Fitting an antibody Fv to proteasome assembly chaperone 4

This site on proteasome assembly chaperone 4 from Calyptratae poses a problem of mixed chemistry. Its helices display hydrophobic side chains among acidic and basic ones, so a binder must cover the greasy patches without stranding the charges. Structures and binding changes alike are computed here, not measured.

Target: MEKFTSNNGLLTVGESKYMLRVLKMNGSTMLFISNVEPECLDEIAVAMEMPQDKKILGTTIFGTSSLSDSQFLAERLSKRFMRQFFVSLNVSTDRMLTPLFQEQLTIYINQHLNDFI

Starting Fv: VH: EVQLVQSGAEVKKPGSSVKVSCKASGGTFKNYVYSWVRQAPGQGLEWMGVIDPVYRTIDYAQKFQGRVTITADESTSTAYMELSSLRSEDTAVYYCARDLVNVFGYTIDYWGQGTLVTVSS VL: NFMLTQPHSVSESPGKTVTISCTRSSGGSLFVLIQWYQQRPGSAPTTVIYRDTERPSGVPDRFSGSIDSSSNSASLTISGLKTEDEADYYCQSDGGSNFGQVFGGGTKLTVL

Computed backbone of the complex, before any changes:
Amino acid sequence: MEKFTSNNGLLTVGESKYMLRVLKMNGSTMLFISNVEPECLDEIAVAMEMPQDKKILGTTIFGTSSLSDSQFLAERLSKRFMRQFFVSLNVSTDRMLTPLFQEQLTIYINQHLNDFI
Amino acid sequence: EVQLVQSGAEVKKPGSSVKVSCKASGGTFKNYVYSWVRQAPGQGLEWMGVIDPVYRTIDYAQKFQGRVTITADESTSTAYMELSSLRSEDTAVYYCARDLVNVFGYTIDYWGQGTLVTVSS
Amino acid sequence: NFMLTQPHSVSESPGKTVTISCTRSSGGSLFVLIQWYQQRPGSAPTTVIYRDTERPSGVPDRFSGSIDSSSNSASLTISGLKTEDEADYYCQSDGGSNFGQVFGGGTKLTVL
């Protein structure tokens, strides 16, 4: 049985900073991203890839949106890494900064790949 | 300089298969994702599927599920797309395309020259 | 599922400005980015805008992309039109985890 591991980090997007927390568990990974002040947990979603047909099933566990960004990210991570992901994405992101946010998160994930596979 | 060089045009009979190659240069092959997109005569662009050689993930458009196989050979920096059970409506130009690695989606930055596949009835 | 809707054709005179719209049929994540491709007759597509507004190296700055989130749409704007801009233009976005990539139907730009 693999030990649970955790990592904390900061995502820097332009002049904005976001707290990033990753917990790798057996068969799943939890990813929390939030504004640094205040750090929040207002939404959590989960997704997984079904082994038989490779369909992605995702849902928002709690939060106010039926089409949450947390669910979108959980589904994309589950599709890419073929594992279960819990995602809390509590950031205020200007549409203009979205490409840079995605780029920085992608860089982080590639540098910490073992937490996501 | 980034280049995606595809195999030459092919003429196929209905019921057969075609395999198109796409050799990438001008970057590290495993750092990118490779998509396949086709275009029937006079029609728009149609996404077929994608392979990510790093995470070894493959995604096929539902329309082609069961008929398309996308593979990659890192040692030769080449991606492949094979389409089986060919029909006349599969006549199209087949493009490979290189995507930037992005957790949130696929963003094509370079296209191959295209490979015409003609399925004669 | 959603669709990307583009006008079938647009036309404008050399030196003028044209805007090509791309409307998403339903709402989605704010993190879904839009790309634009140019395809001249007989040629492979080339990327002119990616990630909503970014130009690849070699694309003239007279090409620009924009987003209107309130109308769930994107636009490609080409200023100072030249005859070589006559082409088909396609928008594209991520269709979601189970739907791959989605292309608009394409817009034929005629420069008269």
């Amino acid at each position: 049985m693999e030990k649970f591991t955790s990592n904390n980090g900061l995502l820097t997007v332009g002049e904005s900073k976001y707290m990033l927390r990753v917990l790798k568990m057996n068969g799943s990974t939890m990813l929390f991203i939030s504004n640094v002040e205040p750090e929040c947990l207002d939404e959590i979603a989960v997704a997984m890839e079904m082994p038989q047909d490779k369909k992605i099933l995702g849902t928002t566990i709690f939060g106010t949106s039926s089409l949450s960004d947390s669910q979108f990210l959980a589904e994309r991570l589950s599709k890419r890494f073929m594992r279960q992901f819990f995602v809390s994405l509590n950031v205020s992101t200007d549409r203009m900064l979205t490409p840079l946010f995605q780029e920085q998160l992608t860089i982080y994930i590639n540098q910490h790949l073992n937490d996501f596979i | 300089e980034v280049q995606l060089v595809q195999s030459g045009a092919e003429v196929k009979k209905p019921g057969s298969s075609v395999k198109v190659s796409c050799k990438a240069s001008g970057g590290t092959f495993k750092n990118y994702v490779y998509s396949w997109v086709r275009q029937a005569p006079g029609q728009g662009l149609e996404w077929m599927g994608v392979i990510d050689p790093v995470y070894r993930t493959i995604d096929y458009a539902q329309k082609f599920q069961g008929r398309v196989t996308i593979t990659a050979d890192e040692s030769t920096s080449t991606a492949y797309m094979e389409l089986s059970s060919l029909r006349s409506e599969d006549t199209a130009v087949y493009y490979c395309a290189r995507d930037l690695v992005n957790v949130f989606g696929y963003t094509i930055d370079y296209w191959g020259q295209g490979t015409l596949v003609t399925v004669s009835s | 599922n959603f669709m990307l809707t583009q006008p079938h054709s647009v036309s404008e005179s050399p030196g003028k400005t044209v805007t090509i719209s791309c409307t998403r049929s339903s709402g989605g994540s704010l993190f879904v980015l839009i790309q634009w491709y140019q395809q001249r007759p007989g040629s492979a597509p080339t990327t002119v805008i990616y990630r909503d507004t970014e130009r690849p190296s070699g694309v003239p700055d007279r090409f620009s992309g924009s987003i209107d989130s309130s109308s769930n749409s994107a636009s490609l704007t080409i200023s100072g039109l030249k005859t070589e801009d006559e082409a088909d233009y396609y928008c594209q976005s991520d269709g979601g985890s189970n739907f791959g990539q989605v292309f608009g139907g394409g817009t034929k730009l005629t420069v008269l």

Binder residues are marked HC (heavy chain) or LC (light chain) and numbered sequentially along each chain. Unmarked residues are the target's. Each round is built on and compared with the running best, initially the starting Fv.

Round 1 pairs HC Phe104→Asp with LC Gly96→Asp and is predicted to be strongly deleterious. HC Phe104 lies against Leu73, Gln102 and Leu105, while LC Gly96 only grazes Arg76. The variant cannot be placed reliably, so its contacts are unknown, but forcing a carboxylate among leucines is a plausible cost.

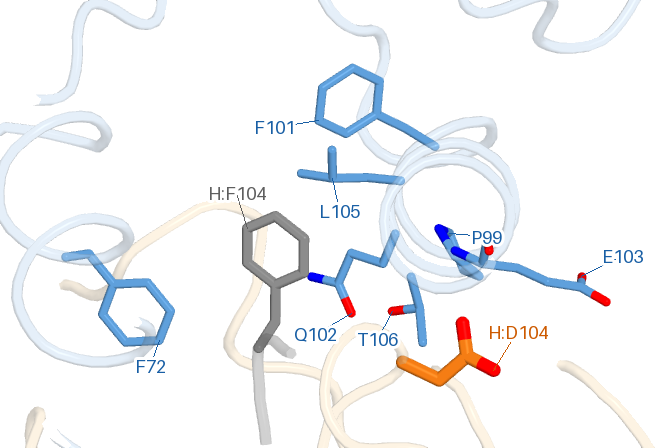
HC Phe104→Asp overlaid on the earlier pose near Gln102 and Leu105, with the old side chain gray, the new one orange and target residues blue. Here and below, any dashes link polar atoms that lie close in one sampled model; a bond that most other predictions lack is treated as absent in the text.

Round 2 tries LC Phe31→Tyr and LC Asn98→Ile, with a negative predicted effect. LC Tyr31 hydrogen-bonds to Asp69 but leaves Leu89, Phe101 and Gln102, suggesting that this pocket accommodates a hydroxyl poorly. LC Ile98 trades a hydrogen bond to the Ile56 backbone for packing against Ile56 and Lys79. Either substitution could be responsible.

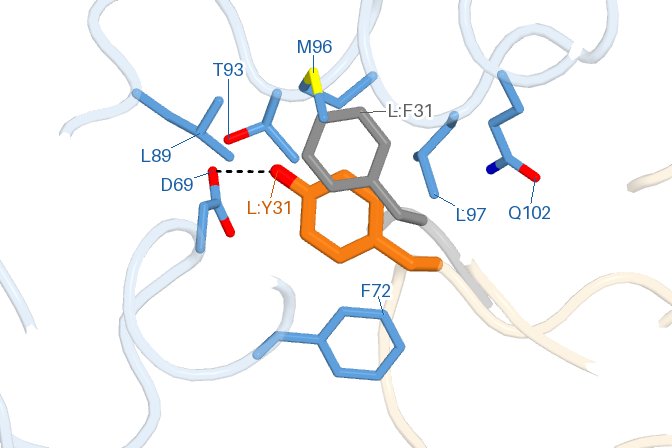
LC Phe31→Tyr among Asp69, Phe72, Leu89 and Gln102.

In round 3, HC Tyr55→Phe plus LC Leu30→Arg is predicted to be beneficial and becomes the running best. HC Phe55 stays against Arg80 and Phe81, giving up a hydrogen bond to Asn110. LC Arg30 keeps leucine's backbone bonds and adds a salt bridge to Asp69 and hydrogen bonds to the Val91 and Thr93 backbones. That network may help, though neither substitution is tested alone.

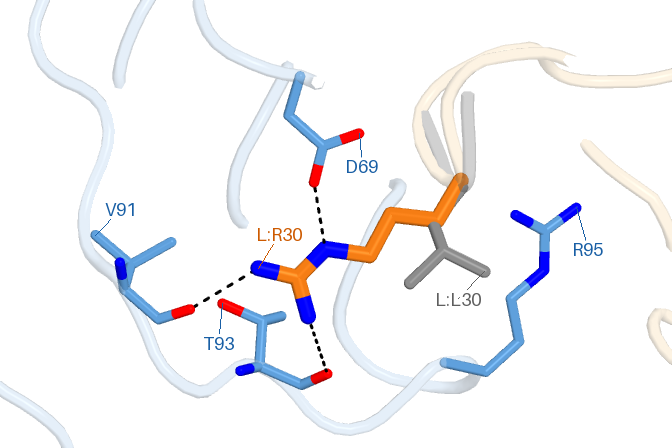
LC Leu30→Arg with Asp69, Val91, Thr93 and Arg95.

Round 4 makes HC Phe55→Leu, and the predicted effect is negative. Leucine at this CDR-H2 position still meets Arg80 and Phe81, but HC Asn102 and LC Arg30 lose hydrogen bonds elsewhere. A flat ring probably suits those two planar neighbors better than a branched chain.

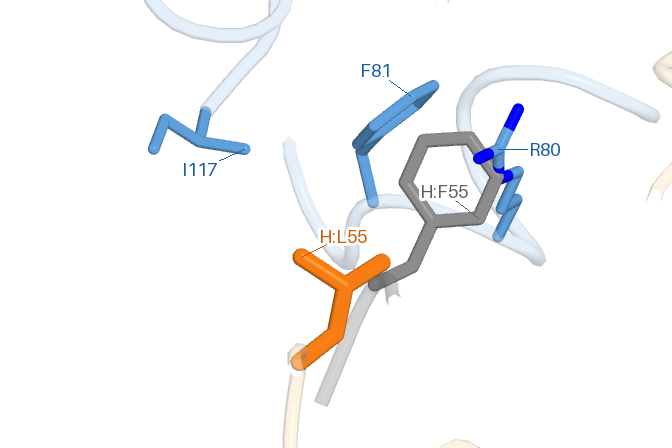
HC Phe55→Leu beside Arg80 and Phe81, with the old binder overlaid on the new pose.

Round 5 combines HC Phe55→Val and LC Arg30→Asp, for a strongly negative predicted effect. HC Val55 still touches Arg80 and Phe81, whereas LC Asp30 retains none of arginine's network. An acid there likely repels Asp69, and losing the ring may add to the cost.

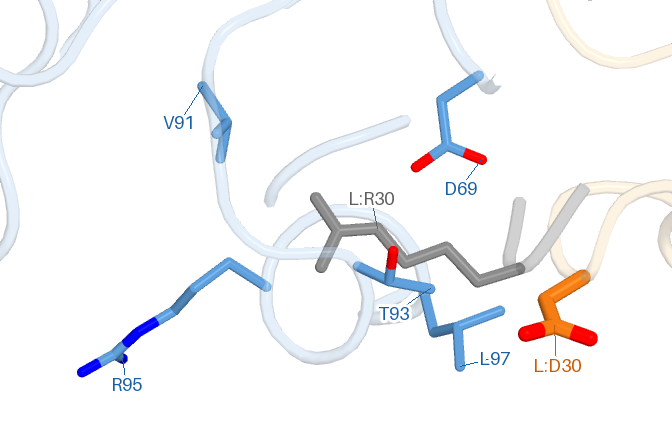
LC Arg30→Asp near Asp69, Val91 and Thr93.

HC Gly105→Gln, in round 6, is predicted to be beneficial and is carried forward. Glycine at this CDR-H3 position only brushes Arg76, while glutamine hydrogen-bonds to Gln102. Amides can both donate and accept hydrogen bonds, and this pairing is the likely source of the gain.

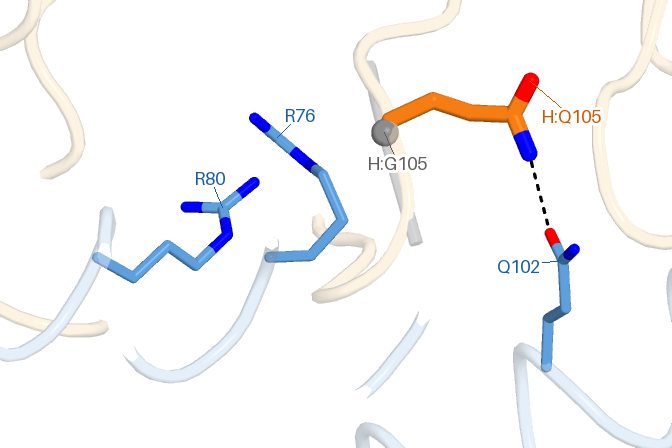
HC Gly105→Gln with Arg76, Arg80 and Gln102.

Round 7 introduces HC Gln105→Tyr and LC Arg51→Ala, a pair predicted to be strongly deleterious. HC Tyr105 rests against Gln102 without the hydrogen bond. In CDR-L2, LC Ala51 loses the salt bridge to Glu103 and most of the contact with Pro99. Two polar links vanish together, so their costs cannot be separated.

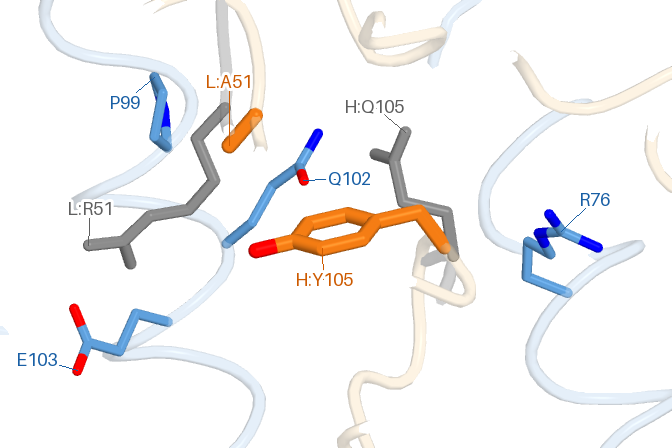
HC Gln105→Tyr and LC Arg51→Ala near Pro99, Gln102 and Glu103.

For round 8, LC Ser97→Val with LC Phe99→Glu, the predicted effect is positive, and both join the running best. In CDR-L3, LC Val97 gives up serine's hydrogen bond to Glu75 but extends its packing from Ile56 and Glu75 to Arg76 and Lys79, plausibly using the hydrocarbon stems of those charged residues. Neither LC Phe99 nor LC Glu99 holds a lasting target contact, though an indirect contribution is possible.

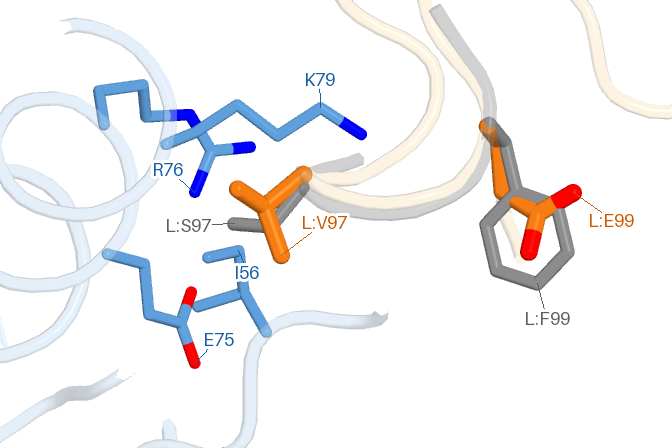
LC Ser97→Val and LC Phe99→Glu with Ile56, Glu75, Arg76 and Lys79.

Round 9 tests HC Val101→His with LC Asn98→Ile and is predicted to be deleterious. HC His101 reaches Thr106 and hydrogen-bonds to Asn110, where valine made only glancing contacts. LC Ile98, however, loses asparagine's hold on Lys55 and the Ile56 backbone. Both variants carrying this isoleucine fall behind, which suggests that the amide matters, although each has a second substitution.

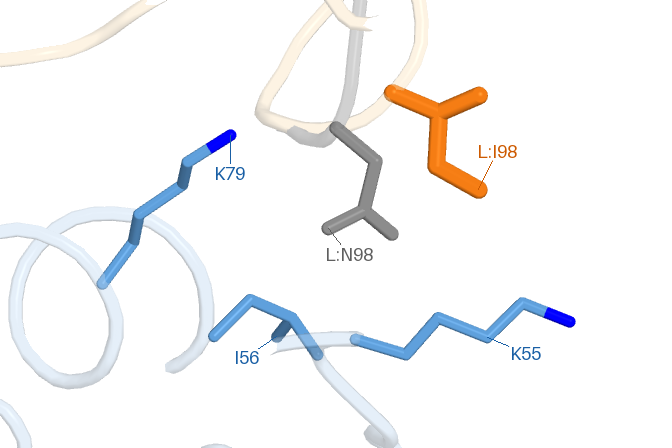
LC Asn98→Ile beside Lys55, Ile56 and Lys79.

LC Val97→Asp has a negative predicted effect in round 10. Aspartate still touches Ile56 and Glu75 but loses valine's contacts with Arg76 and Lys79. Its carboxylate sits close to that of Glu75, making repulsion a likely explanation.

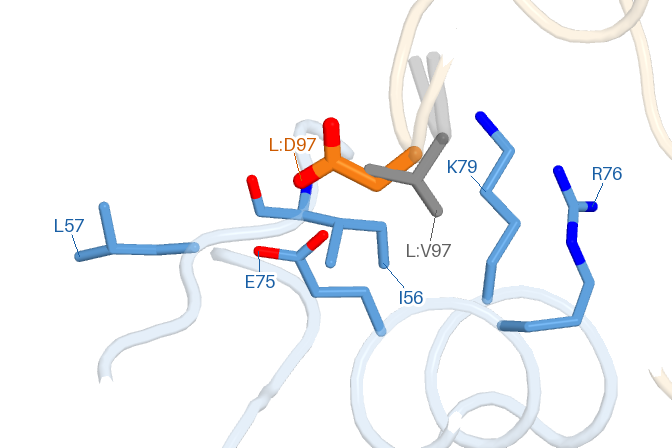
LC Val97→Asp among Ile56, Glu75, Arg76 and Lys79.

Round 11, HC Val54→Asn with LC Gly27→Trp, is predicted to be neutral, and neither is kept. HC Val54 skims Asn110, and its replacement finds no stable partner. LC Trp27 merely exchanges glycine's faint contact with Leu67 for one with Arg95. Both positions appear peripheral.

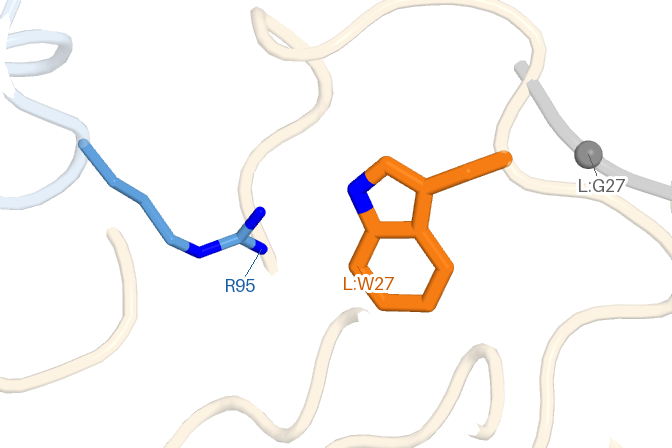
LC Gly27→Trp near Arg95.

In round 12, HC Val103→Ile has a negligible predicted effect, so valine stays. Isoleucine preserves the packing with Leu77, Arg80 and Thr106 and the backbone hydrogen bond to Thr106, and also reaches Phe81 and Ile109. The contacts do not explain why that reach earns nothing.

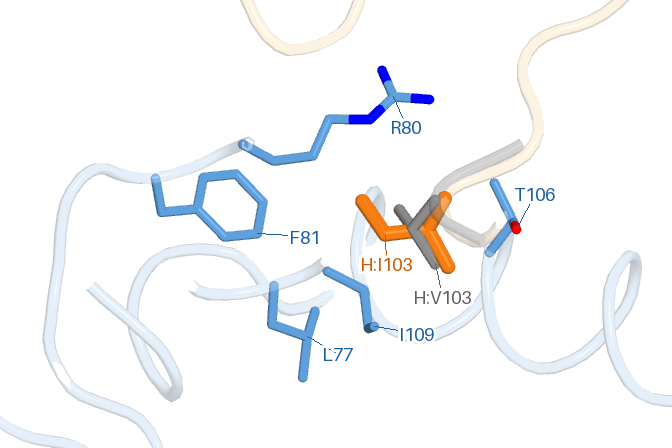
HC Val103→Ile with Leu77, Phe81, Thr106 and Ile109.

Round 13 brings LC Leu33→Trp and LC Val97→Gln, together predicted to be deleterious. LC Trp33 meets Pro99 and Gln102 just as leucine does. LC Gln97 loses the Arg76 contact and the backbone hydrogen bond to Lys79, while neighboring LC Asn98 stops packing against Ile56. Either larger side chain may fit less well.

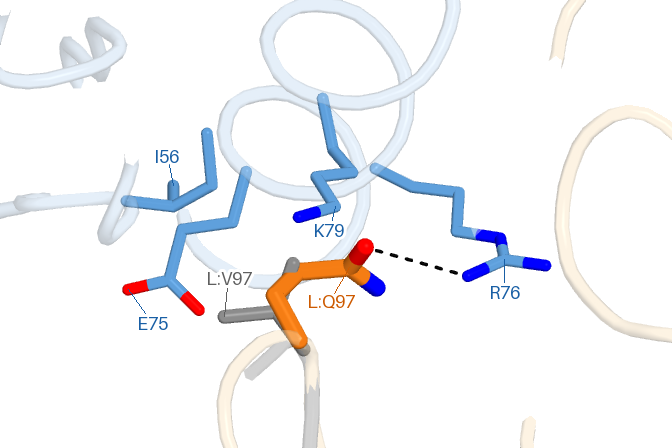
LC Val97→Gln beside Ile56, Glu75, Arg76 and Lys79.

Round 14 pairs LC Asp52→Asn with LC Val97→Thr and is predicted to be neutral, leaving the running best unchanged. LC Asn52 loses the salt bridge to Arg95, which picks up a hydrogen bond from LC Ser69. LC Thr97, shaped much like valine, exchanges some packing for hydrogen bonds to Glu75 and Arg76. Both substitutions may be tolerated, or their effects may cancel.

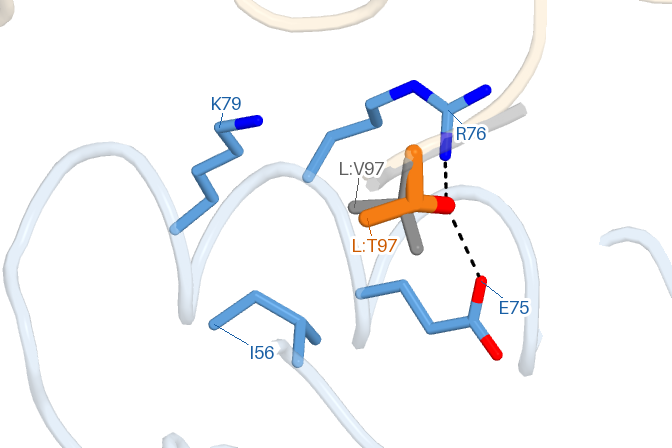
LC Val97→Thr with Ile56, Glu75, Arg76 and Lys79.

The best design overall is the round 8 variant, predicted to bind far better than the start. It carries HC Tyr55→Phe, HC Gly105→Gln, LC Leu30→Arg, LC Ser97→Val and LC Phe99→Glu.

Final Fv: VH: EVQLVQSGAEVKKPGSSVKVSCKASGGTFKNYVYSWVRQAPGQGLEWMGVIDPVFRTIDYAQKFQGRVTITADESTSTAYMELSSLRSEDTAVYYCARDLVNVFQYTIDYWGQGTLVTVSS VL: NFMLTQPHSVSESPGKTVTISCTRSSGGSRFVLIQWYQQRPGSAPTTVIYRDTERPSGVPDRFSGSIDSSSNSASLTISGLKTEDEADYYCQSDGGVNEGQVFGGGTKLTVL

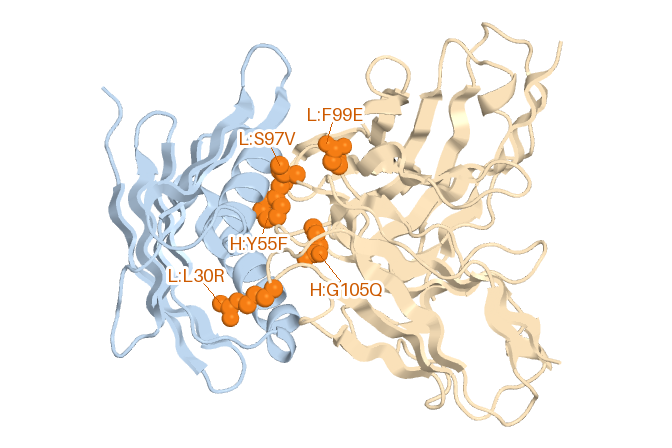
The whole final complex, with the target pale blue, the binder pale orange and side chains that differ from the start as orange spheres.

Against this target, the predictions favor aromatic packing surrounded by matched polar partners. HC Phe104 and LC Phe31 cover the patch around Phe72 and Phe101, HC Phe55 lies against Arg80 and Phe81, and valine or isoleucine serves at HC position 103. Around them, the favored design sets LC Arg30 against Asp69 and LC Arg51 against Glu103, with the amides of HC Gln105 and LC Asn98 bonding to Gln102 and the Ile56 backbone, respectively. LC position 97 suits a compact, beta-branched residue, valine or perhaps threonine.

The predictions disfavor leucine at HC position 55 and aspartate at LC position 97. On the less direct evidence of paired substitutions, they also argue against acids at HC position 104 or LC position 30, tyrosine at LC position 31, and replacing those polar partners with hydrophobic side chains.